# Fitting a minibinder to archaemetzincin

A glutamate set among histidines marks the active site of archaemetzincin, a member of the zinc metalloprotease family. This study follows a 68-residue minibinder through successive mutations against that target. Every structure described here, and every gain or loss in binding, is predicted by computation and has not been measured.

Target sequence: MSIILVPIGKVDPVEMQALQASLATAFSGDVVPKKKIPLPATARNTARDQYDAEVVLEYLSLSGEIGGCDRVLGVTDVDLYLPGMNFVFGLAGRRNAVISLYRLRQSFYGLPEDVGVFRRRATVEAVHELGHTFGLAHCDDPRCVMRFSNTISETDVKGPAFCPVCRPRVRAGEATGR

Starting binder: QRRRSLRLWASVPLDLADGSPVLMQDFELLARVDDVLVARDPDGRYFYVHADGRIEEVEEEAARALMQ

This is the structural model for those sequences.
């Protein structure tokens, strides 16, 4: 099983490399970077200055070559939304997920930039969305990456690790390729 | 009438009036029926998310009937 890591549109390659490294720590499989794909024009909502996350996820699903056991994580630095919602941090499907880095920076919230906090948030969000591709729902353990977060601060607290209940379920999914 | 079964999870915000950091809540997105998104929250409650921004809590039976 491999995790295929795909930049969608312009994403800082240093940040992509950092995310690749942290995902390799979180999962037993290889993390394989692929070349960038363009943001689909059909996803753009010009009035909102945002991209429809479902359209982006579908485009990602159609754009790559995927092995039977692989998972795909798309990473974008544009703002994502769904109709009826102001924005989303990410969207996860059966074998594919997408996350946005756009709102993970401290400077977005008017605070001094902190690359360490930014990268931790990106790792937490990526591992969370990939957890959904392994069939995990939510977890009540406050330190589990699958705990839903009520704030960005709670994302910082829970961290990128699966709890002892969720970890074996991910390992089983990696072995079976579901 | 168009129905698409989904198995999607969205990390979505909750708005806070006092300017606090944005809250996140996972929604399981079950289906899209025409322009309505059928979702379920972590507490097992069912919702219709309308394209105009209206979110309507519905009974499980109604949601299942719409999806079928």
């Amino acid at each position: 099983m491999s995790i295929i890591l795909v930049p969608i549109g312009k994403v800082d390659p240093v940040e992509m490399q950092a995310l690749q490294a942290s995902l390799a720590t979180a999962f037993s499989g290889d993390v394989v970077p692929k070349k960038k794909i363009p943001l689909p024009a059909t996803a753009r909502n010009t009035a909102r200055d945002q991209y429809d996350a479902e359209v982006v996820l579908e485009y990602l699903s159609l754009s790559g070559e995927i092995g039977g056991c692989d998972r795909v994580l798309g990473v974008t630095d544009v703002d994502l939304y769904l109709p009826g919602m102001n924005f989303v941090f990410g969207l996860a499907g059966r074998r594919n997920a997408v996350i946005s880095l756009y709102r993970l920076r401290q400077s977005f919230y008017g605070l001094p930039e902190d690359v360490g906090v930014f990268r931790r948030r990106a790792t937490v969000e990526a591992v969370h969305e990939l957890g959904h591709t392994f069939g995990l729902a939510h977890c009540d353990d406050p330190r589990c990456v699958m705990r839903f977060s009520n704030t960005i601060s709670e994302t910082d607290v829970k961290g990128p690790a699966f709890c002892p209940v969720c970890r074996p379920r991910v390992r089983a999914g990696e072995a079976t390729g579901r | 009438q168009r129905r698409r079964s989904l198995r999607l999870w969205a990390s979505v915000p909750l708005d806070l009036a006092d300017g606090s950091p944005v809250l996140m809540q996972d929604f399981e997105l079950l289906a899209r029926v025409d322009d309505v998104l059928v979702a379920r929250d972590p507490d097992g409650r069912y919702f219709y998310v309308h394209a105009d921004g209206r979110i309507e809590e519905v009974e499980e039976e109604a949601a299942r009937a719409l999806m079928q």

The target's glutamate is Glu129, and its histidines are His128, His132 and His138. Nearby lie a strand running from Asn86 to Ala92 and a loop from Phe148 to Thr151. The starting binder has no reliably predicted position on the target. Each step mutates the best design so far, called the current lead, and is judged against it.

## 1. P13N

With P13N, computed binding goes up. The binder now settles into a defined position, with Asn13, in its second strand, resting against target Phe87. Proline has no backbone NH and interrupts the hydrogen bonding along a strand's edge, so replacing it plausibly makes this segment a better partner for the target's strand. The variant becomes the current lead.

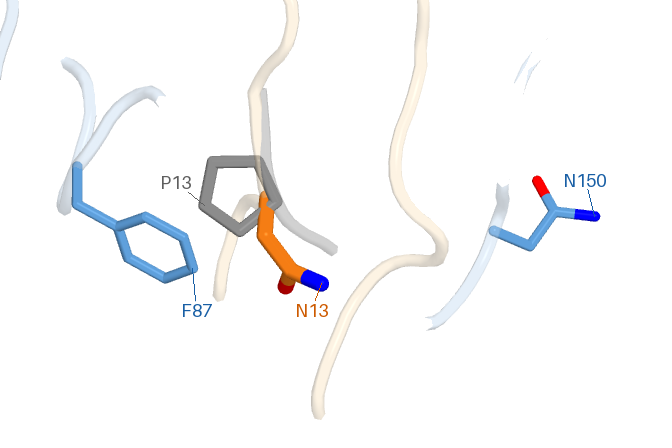
P13N near target Phe87 and Asn150, with the old side chain in gray, the new one in orange and target residues in blue. Only one of the repeated predictions is pictured each time, with dashes for its possible hydrogen bonds; the text goes by what most predictions agree on, which may be fewer bonds.

## 2. L6G

Predicted affinity falls sharply with L6G. Binder Leu6 lies in a loop and only grazes target Glu54, yet the glycine variant cannot be placed on the target with confidence. So faint a contact hardly explains the loss. Leucine may instead support the binder's own shape, which a flexible glycine would loosen. Leu6 stays.

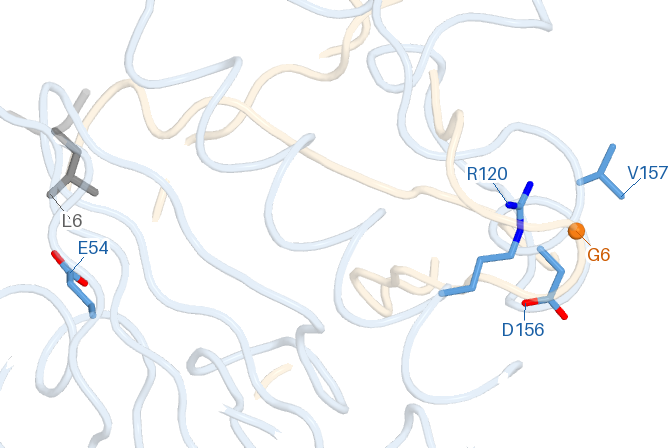
L6G, superimposed on the earlier design's pose, with target Glu54, Arg120, Asp156 and Val157.

## 3. V12A + P21E

V12A + P21E makes predicted binding stronger. In the binder's second strand, Ala12 lies against target Met85 and Val88, as valine did. Glu21, in the third strand, brushes target Asn86, whereas proline had no lasting contact.

The larger change is at binder Asn13, which now packs against Asn86 and hydrogen-bonds to it, including backbone to backbone. Binder Val49 meanwhile loses its contact with Met85. A smaller residue at 12 may let the strands approach more closely, but the effects of the two mutations cannot be separated. Both pass into the current lead.

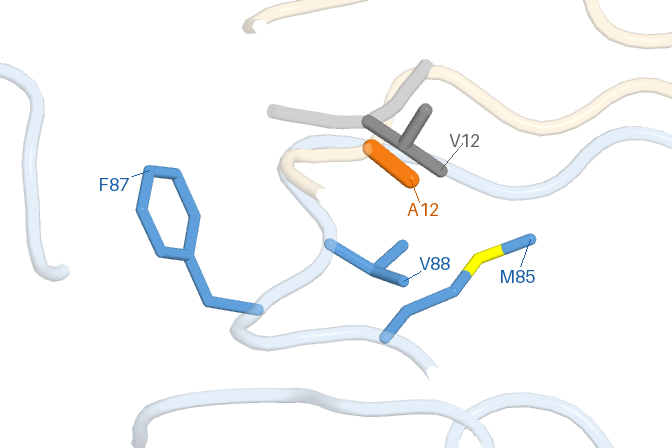
V12A beside target Met85, Phe87 and Val88.

## 4. S11I + A12I

Computed binding goes down with S11I + A12I. Binder Ser11 pairs its backbone with target Phe89 and Gly90 and hydrogen-bonds to Glu129. Ile11 keeps the pairing and packs against Phe89, His128 and Glu129, but gives up the hydrogen bond to the glutamate. Ile12 touches the same Met85 and Val88 as alanine, and binder Met24 gains contact with target Thr151.

Covering a carboxylate with hydrocarbon while removing its polar partner is usually costly and may outweigh the added packing, though bulk at 12 could also contribute. Neither mutation is kept.

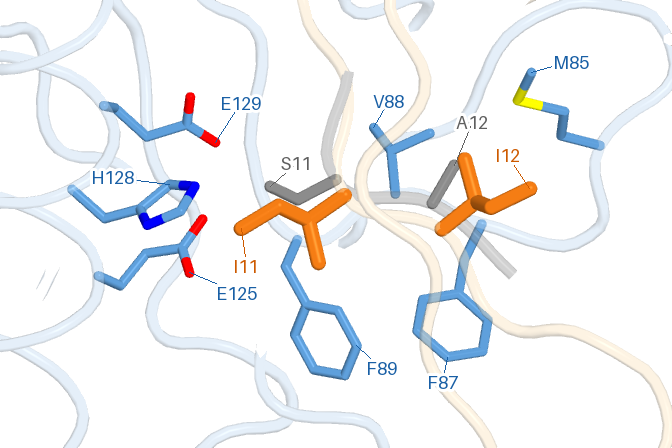
S11I + A12I among target Met85, Phe87, Val88, Phe89, Glu125, His128 and Glu129.

## 5. S11T + R32K

Predicted affinity rises greatly with S11T + R32K. Binder Thr11 preserves serine's backbone pairing and its hydrogen bond to target Glu129. It adds a hydrogen bond to Glu125 and packs against both Glu125 and Phe89. In the binder's fourth strand, Lys32 only skims target Glu54, with which arginine formed a salt bridge. Elsewhere, binder Met24 gains packing on target Thr151, while binder Ala12 and Asn13 lose theirs on Val88 and Asn86, respectively.

Threonine seems the likelier source of the gain, although it is not tested alone. Like isoleucine it is branched, which suits a strand, and like serine it offers the glutamates a hydroxyl. The pair joins the current lead.

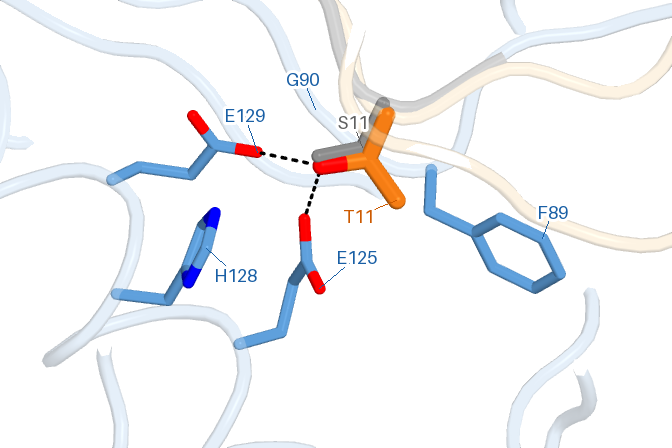
S11T with target Phe89, Gly90, Glu125, His128 and Glu129.

## 6. R7E + H50L

After R7E + H50L, predicted binding is much weaker. Binder Arg7, in a loop, lightly touches target Ala92, Gly93 and Arg94, and glutamate stays near Ala92 and Gly93. In the sixth strand, Leu50 grazes target Pro83 and Gly84 just as histidine did.

The clearer changes lie elsewhere. Binder Leu8 leaves target Glu54, and binder Met24 leaves Phe89 and Ser149, although binder Gln25 gains a hydrogen bond to the Ser149 backbone. The charge reversal or the lost histidine may shift how the binder sits. Both mutations are dropped.

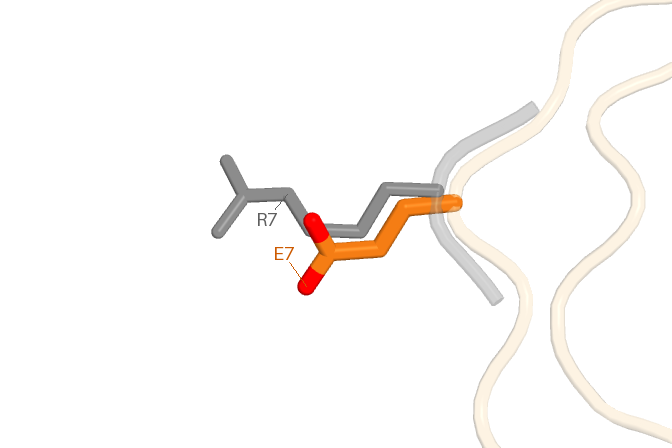
R7E, with no target residue near enough to be drawn.

## 7. V22E + D26S

V22E + D26S sends computed binding far down. Binder Val22, in the third strand, has no persistent target contact, and glutamate just reaches target Asn150. Binder Asp26, in the fourth strand, hydrogen-bonds to target His128, His132 and His138. Serine keeps the bonds to His128 and His138 and the packing on His138, but loses His132. Binder Ala12 regains target Val88.

A short, neutral hydroxyl probably spans the histidine cluster less well than a carboxylate, but this step cannot apportion the loss between the mutations. The current lead is unchanged.

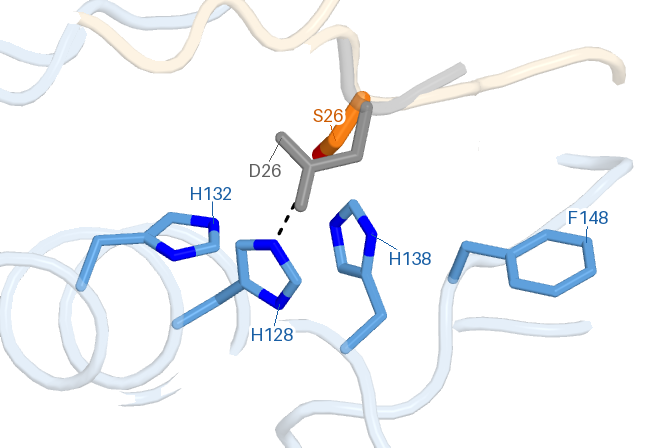
D26S facing target His128, His132, His138 and Phe148.

## 8. M24I + Q25S

Predicted affinity falls with M24I + Q25S. From a binder loop, Met24 spreads across target Phe89 and the stretch from Ser149 to Ile152, with a backbone hydrogen bond to Asn150. The shorter isoleucine retains all of this except Ile152. Binder Gln25 lies against target Phe148, whereas serine merely brushes Ser149.

Both replacements shorten the binder's reach over this patch, which may explain the decline even though binder Asn13 recovers its packing on target Asn86. The pair is set aside.

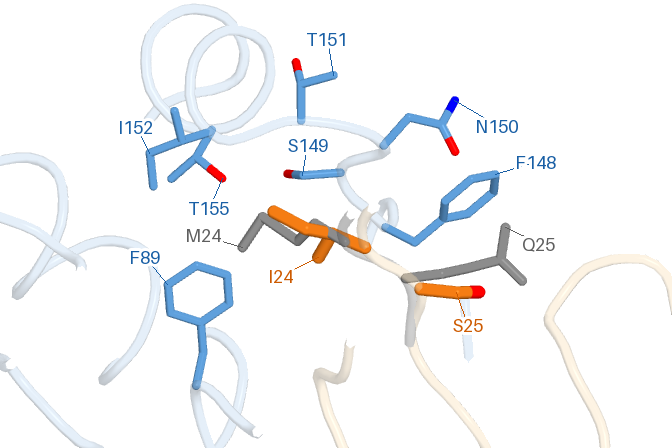
M24I + Q25S against target Phe89, Phe148, Ser149, Asn150, Thr151, Ile152 and Thr155.

## 9. L23T + D26S

With L23T + D26S, predicted binding is far weaker. Binder Leu23, in a loop, makes glancing contact with target Phe89, Asn150 and Thr151, and threonine adds only a light touch on Phe87. This time binder Ser26 forms no hydrogen bonds to the target histidines and also loses the packing on His138.

Both variants carrying D26S have thus fared poorly, which suggests that aspartate matters here, though each includes another mutation. Leu23 and Asp26 remain.

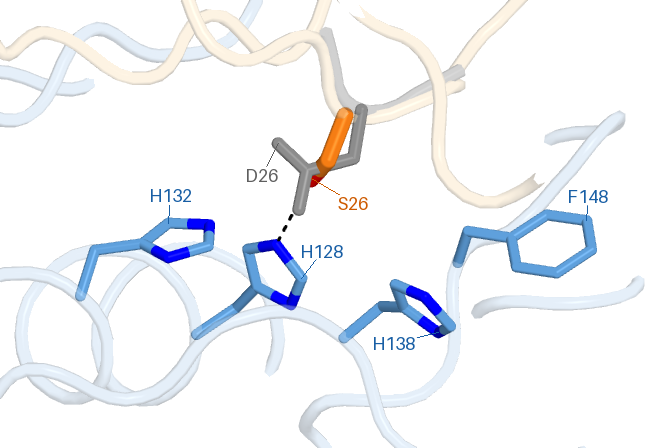
D26S in the L23T + D26S variant, with target His128, His132, His138 and Phe148.

## 10. L6I + I55Q

L6I + I55Q brings a steep fall in predicted affinity. The binder's faint contacts, from Leu6 to target Glu54 and from Ile55 in the seventh strand to target Gly84, both disappear. Binder Ala12 trades target Met85 for Val88, while binder Glu21 and Val22 come to rest on Thr151 and Phe87, respectively.

These rearrangements do not clearly account for so large a loss. Altered packing within the binder is one possibility. Neither mutation is carried forward.

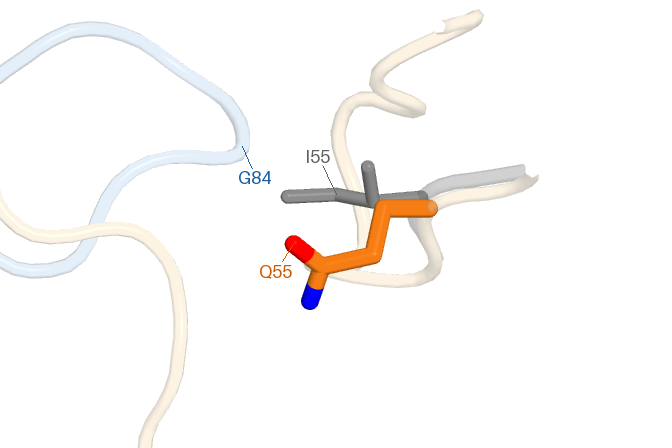
I55Q near target Gly84.

## 11. L8F + A12Q

Computed binding goes down heavily with L8F + A12Q, and the model no longer finds a dependable position for the binder. In the current lead, binder Leu8 fits against target Glu54 and Leu91, and binder Ala12 against target Met85. Both belong to the strand that pairs with the target, so a larger side chain at either could hold the backbones apart. The variant is discarded.

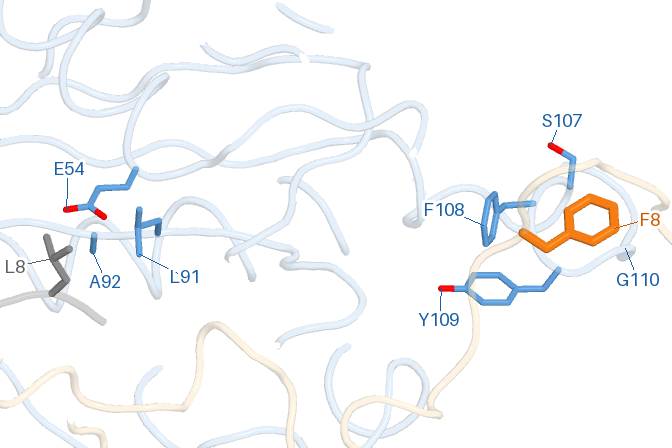
L8F, overlaid on the earlier design's pose, with target residues including Glu54, Leu91 and Ala92.

## 12. R4V + L6F

Predicted binding is much weaker with R4V + L6F. Arg4, in the binder's first strand, forms a salt bridge with target Glu54, and valine makes no steady contact. Binder Phe6 grazes Glu54 as leucine did, while binder Leu8 loses its packing there.

Binder Lys32 takes up a salt bridge to Glu54, but this does not rescue the design. The missing arginine may be responsible, yet every variant that replaces Leu6 has also suffered badly. Both original residues are retained.

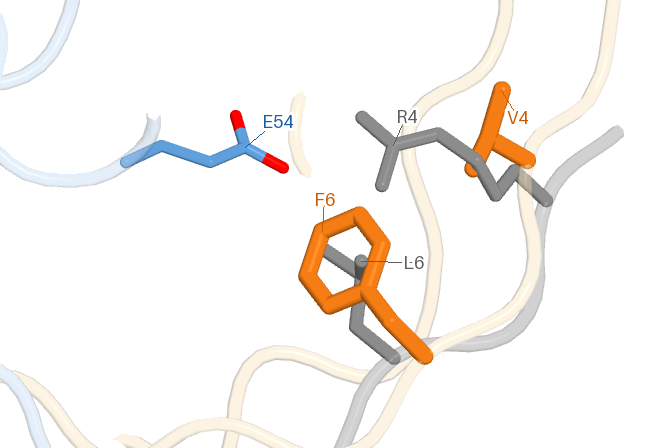
R4V + L6F beside target Glu54.

## 13. D15P + L37A

With D15P + L37A, predicted affinity falls a long way, and the binder's placement becomes uncertain. In the current lead, binder Asp15 hydrogen-bonds to target Asn86, and binder Leu37, in the fifth strand, just touches target Met85. Proline removes a polar side chain and a backbone NH from the pairing strand, while alanine may leave a cavity in the binder. Either could be the cause, and neither is kept.

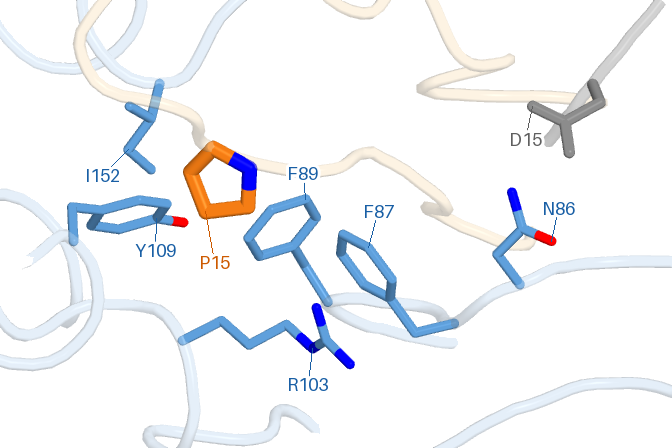
D15P, placed on the earlier design's pose, with target residues including Asn86, Phe87 and Phe89.

## 14. Q25S

Q25S alone makes computed binding go down. Where binder Gln25 packed on target Phe148, serine only skims Phe148 and Ser149, and binder Met24 loses its backbone hydrogen bond to target Asn150. New packing by binder Ala12, Asn13 and Asp26 on target Val88, Asn86 and Phe148, respectively, does not make up the difference.

Glutamine's length probably helps seat this segment against the target loop. Q25S could therefore explain the decline in step 8 without any harm from M24I. Gln25 stays.

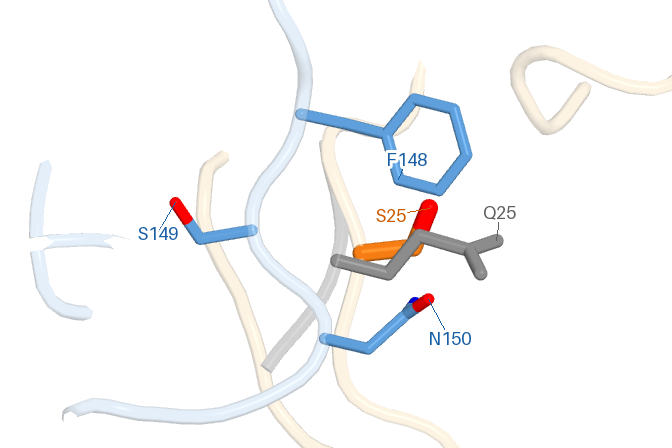
Q25S with target Phe148, Ser149 and Asn150.

## 15. V22E

On its own, V22E leaves predicted binding far weaker, and no convincing binding position emerges. Binder Val22 has no steady target contact, so the interface offers no direct explanation. Valine may stabilize the binder's third strand in a way that charged glutamate cannot. The result also means that the loss in step 7 need not come from D26S. The mutation is rejected.

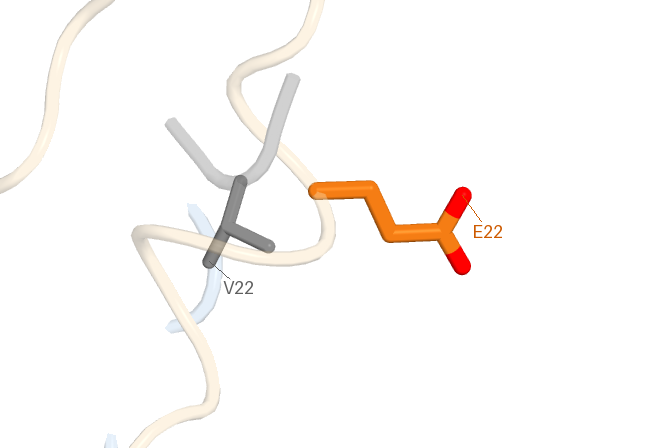
V22E, superimposed on the earlier design's pose, with no target residue close enough to show.

## 16. R7K + V49A

Predicted affinity falls with R7K + V49A. Binder Lys7 keeps arginine's charge and its light contacts with target Ala92, Gly93 and Arg94. In the binder's sixth strand, Val49 packs on target Gly84 and Met85, whereas alanine only brushes Pro83 and Gly84.

Binder Leu8 also leaves target Glu54, and binder Met24 leaves Phe89 and Ser149. Binder Leu23 moves onto Phe89 and Asn150, and binder Asn13 packs on Asn86. The lost valine packing is a plausible cause, though it is not isolated. The current lead stands.

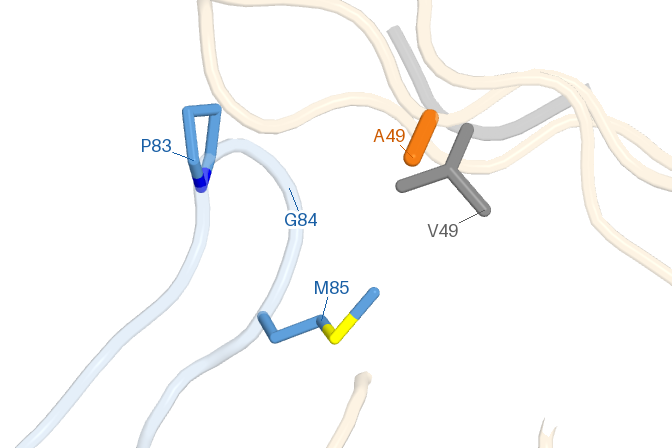
V49A next to target Pro83, Gly84 and Met85.

## The resulting design

The best design overall comes from step 5 and carries S11T + V12A + P13N + P21E + R32K. Its predicted binding is far stronger than that of the starting binder, and its interface is modelled with confidence.

Final binder: QRRRSLRLWATANLDLADGSEVLMQDFELLAKVDDVLVARDPDGRYFYVHADGRIEEVEEEAARALMQ

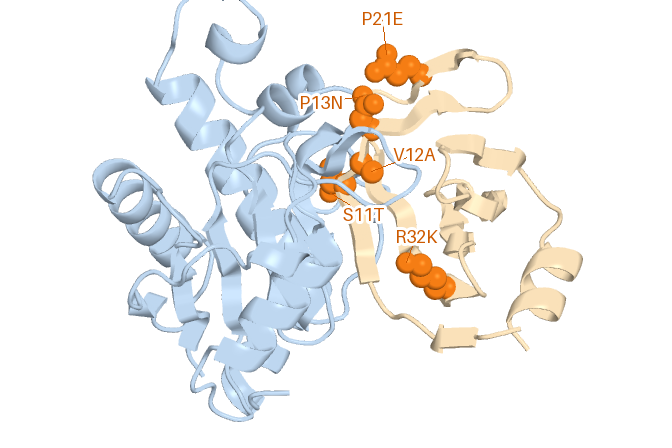
The whole final complex, with the target in pale blue, the binder in pale orange and side chains that differ from the start as orange spheres.

## What the target asks of a binder

The predictions favor a binder strand that pairs with the target's own. Binder Trp9 bonds backbone to backbone with target Ala92, Thr11 with Phe89 and Gly90, and Asn13 with Asn86 and Phe87. Along this strand they favor leucine at 8, a small residue at 12, and polar residues at 13 and 15 to meet target Asn86. Position 11 appears to need a hydroxyl for target Glu125 and Glu129, and the best design supplies it with threonine.

At the target histidines, the favored design places the carboxylate of Asp26 and the large ring of Trp9, while binder Pro42 rests on His138 and Phe148. Long side chains at binder positions 24 and 25 cover the target's Phe148 to Ile152 stretch. Hydrophobic Leu14 and Val49 of the binder flank target Met85, and positively charged Arg4 pairs with target Glu54. Trp9, Leu14 and Pro42 are never mutated, so their roles rest on modelled contacts alone.

The predictions argue against proline in the pairing strand, a purely hydrophobic residue at 11, added bulk at 8 or 12, and shorter side chains at 25, 26 or 49, though much of this evidence comes from paired mutations. They also warn against treating binder Leu6 and Val22 as free positions: both have little or no contact with the target, yet a single substitution at either greatly weakens predicted binding.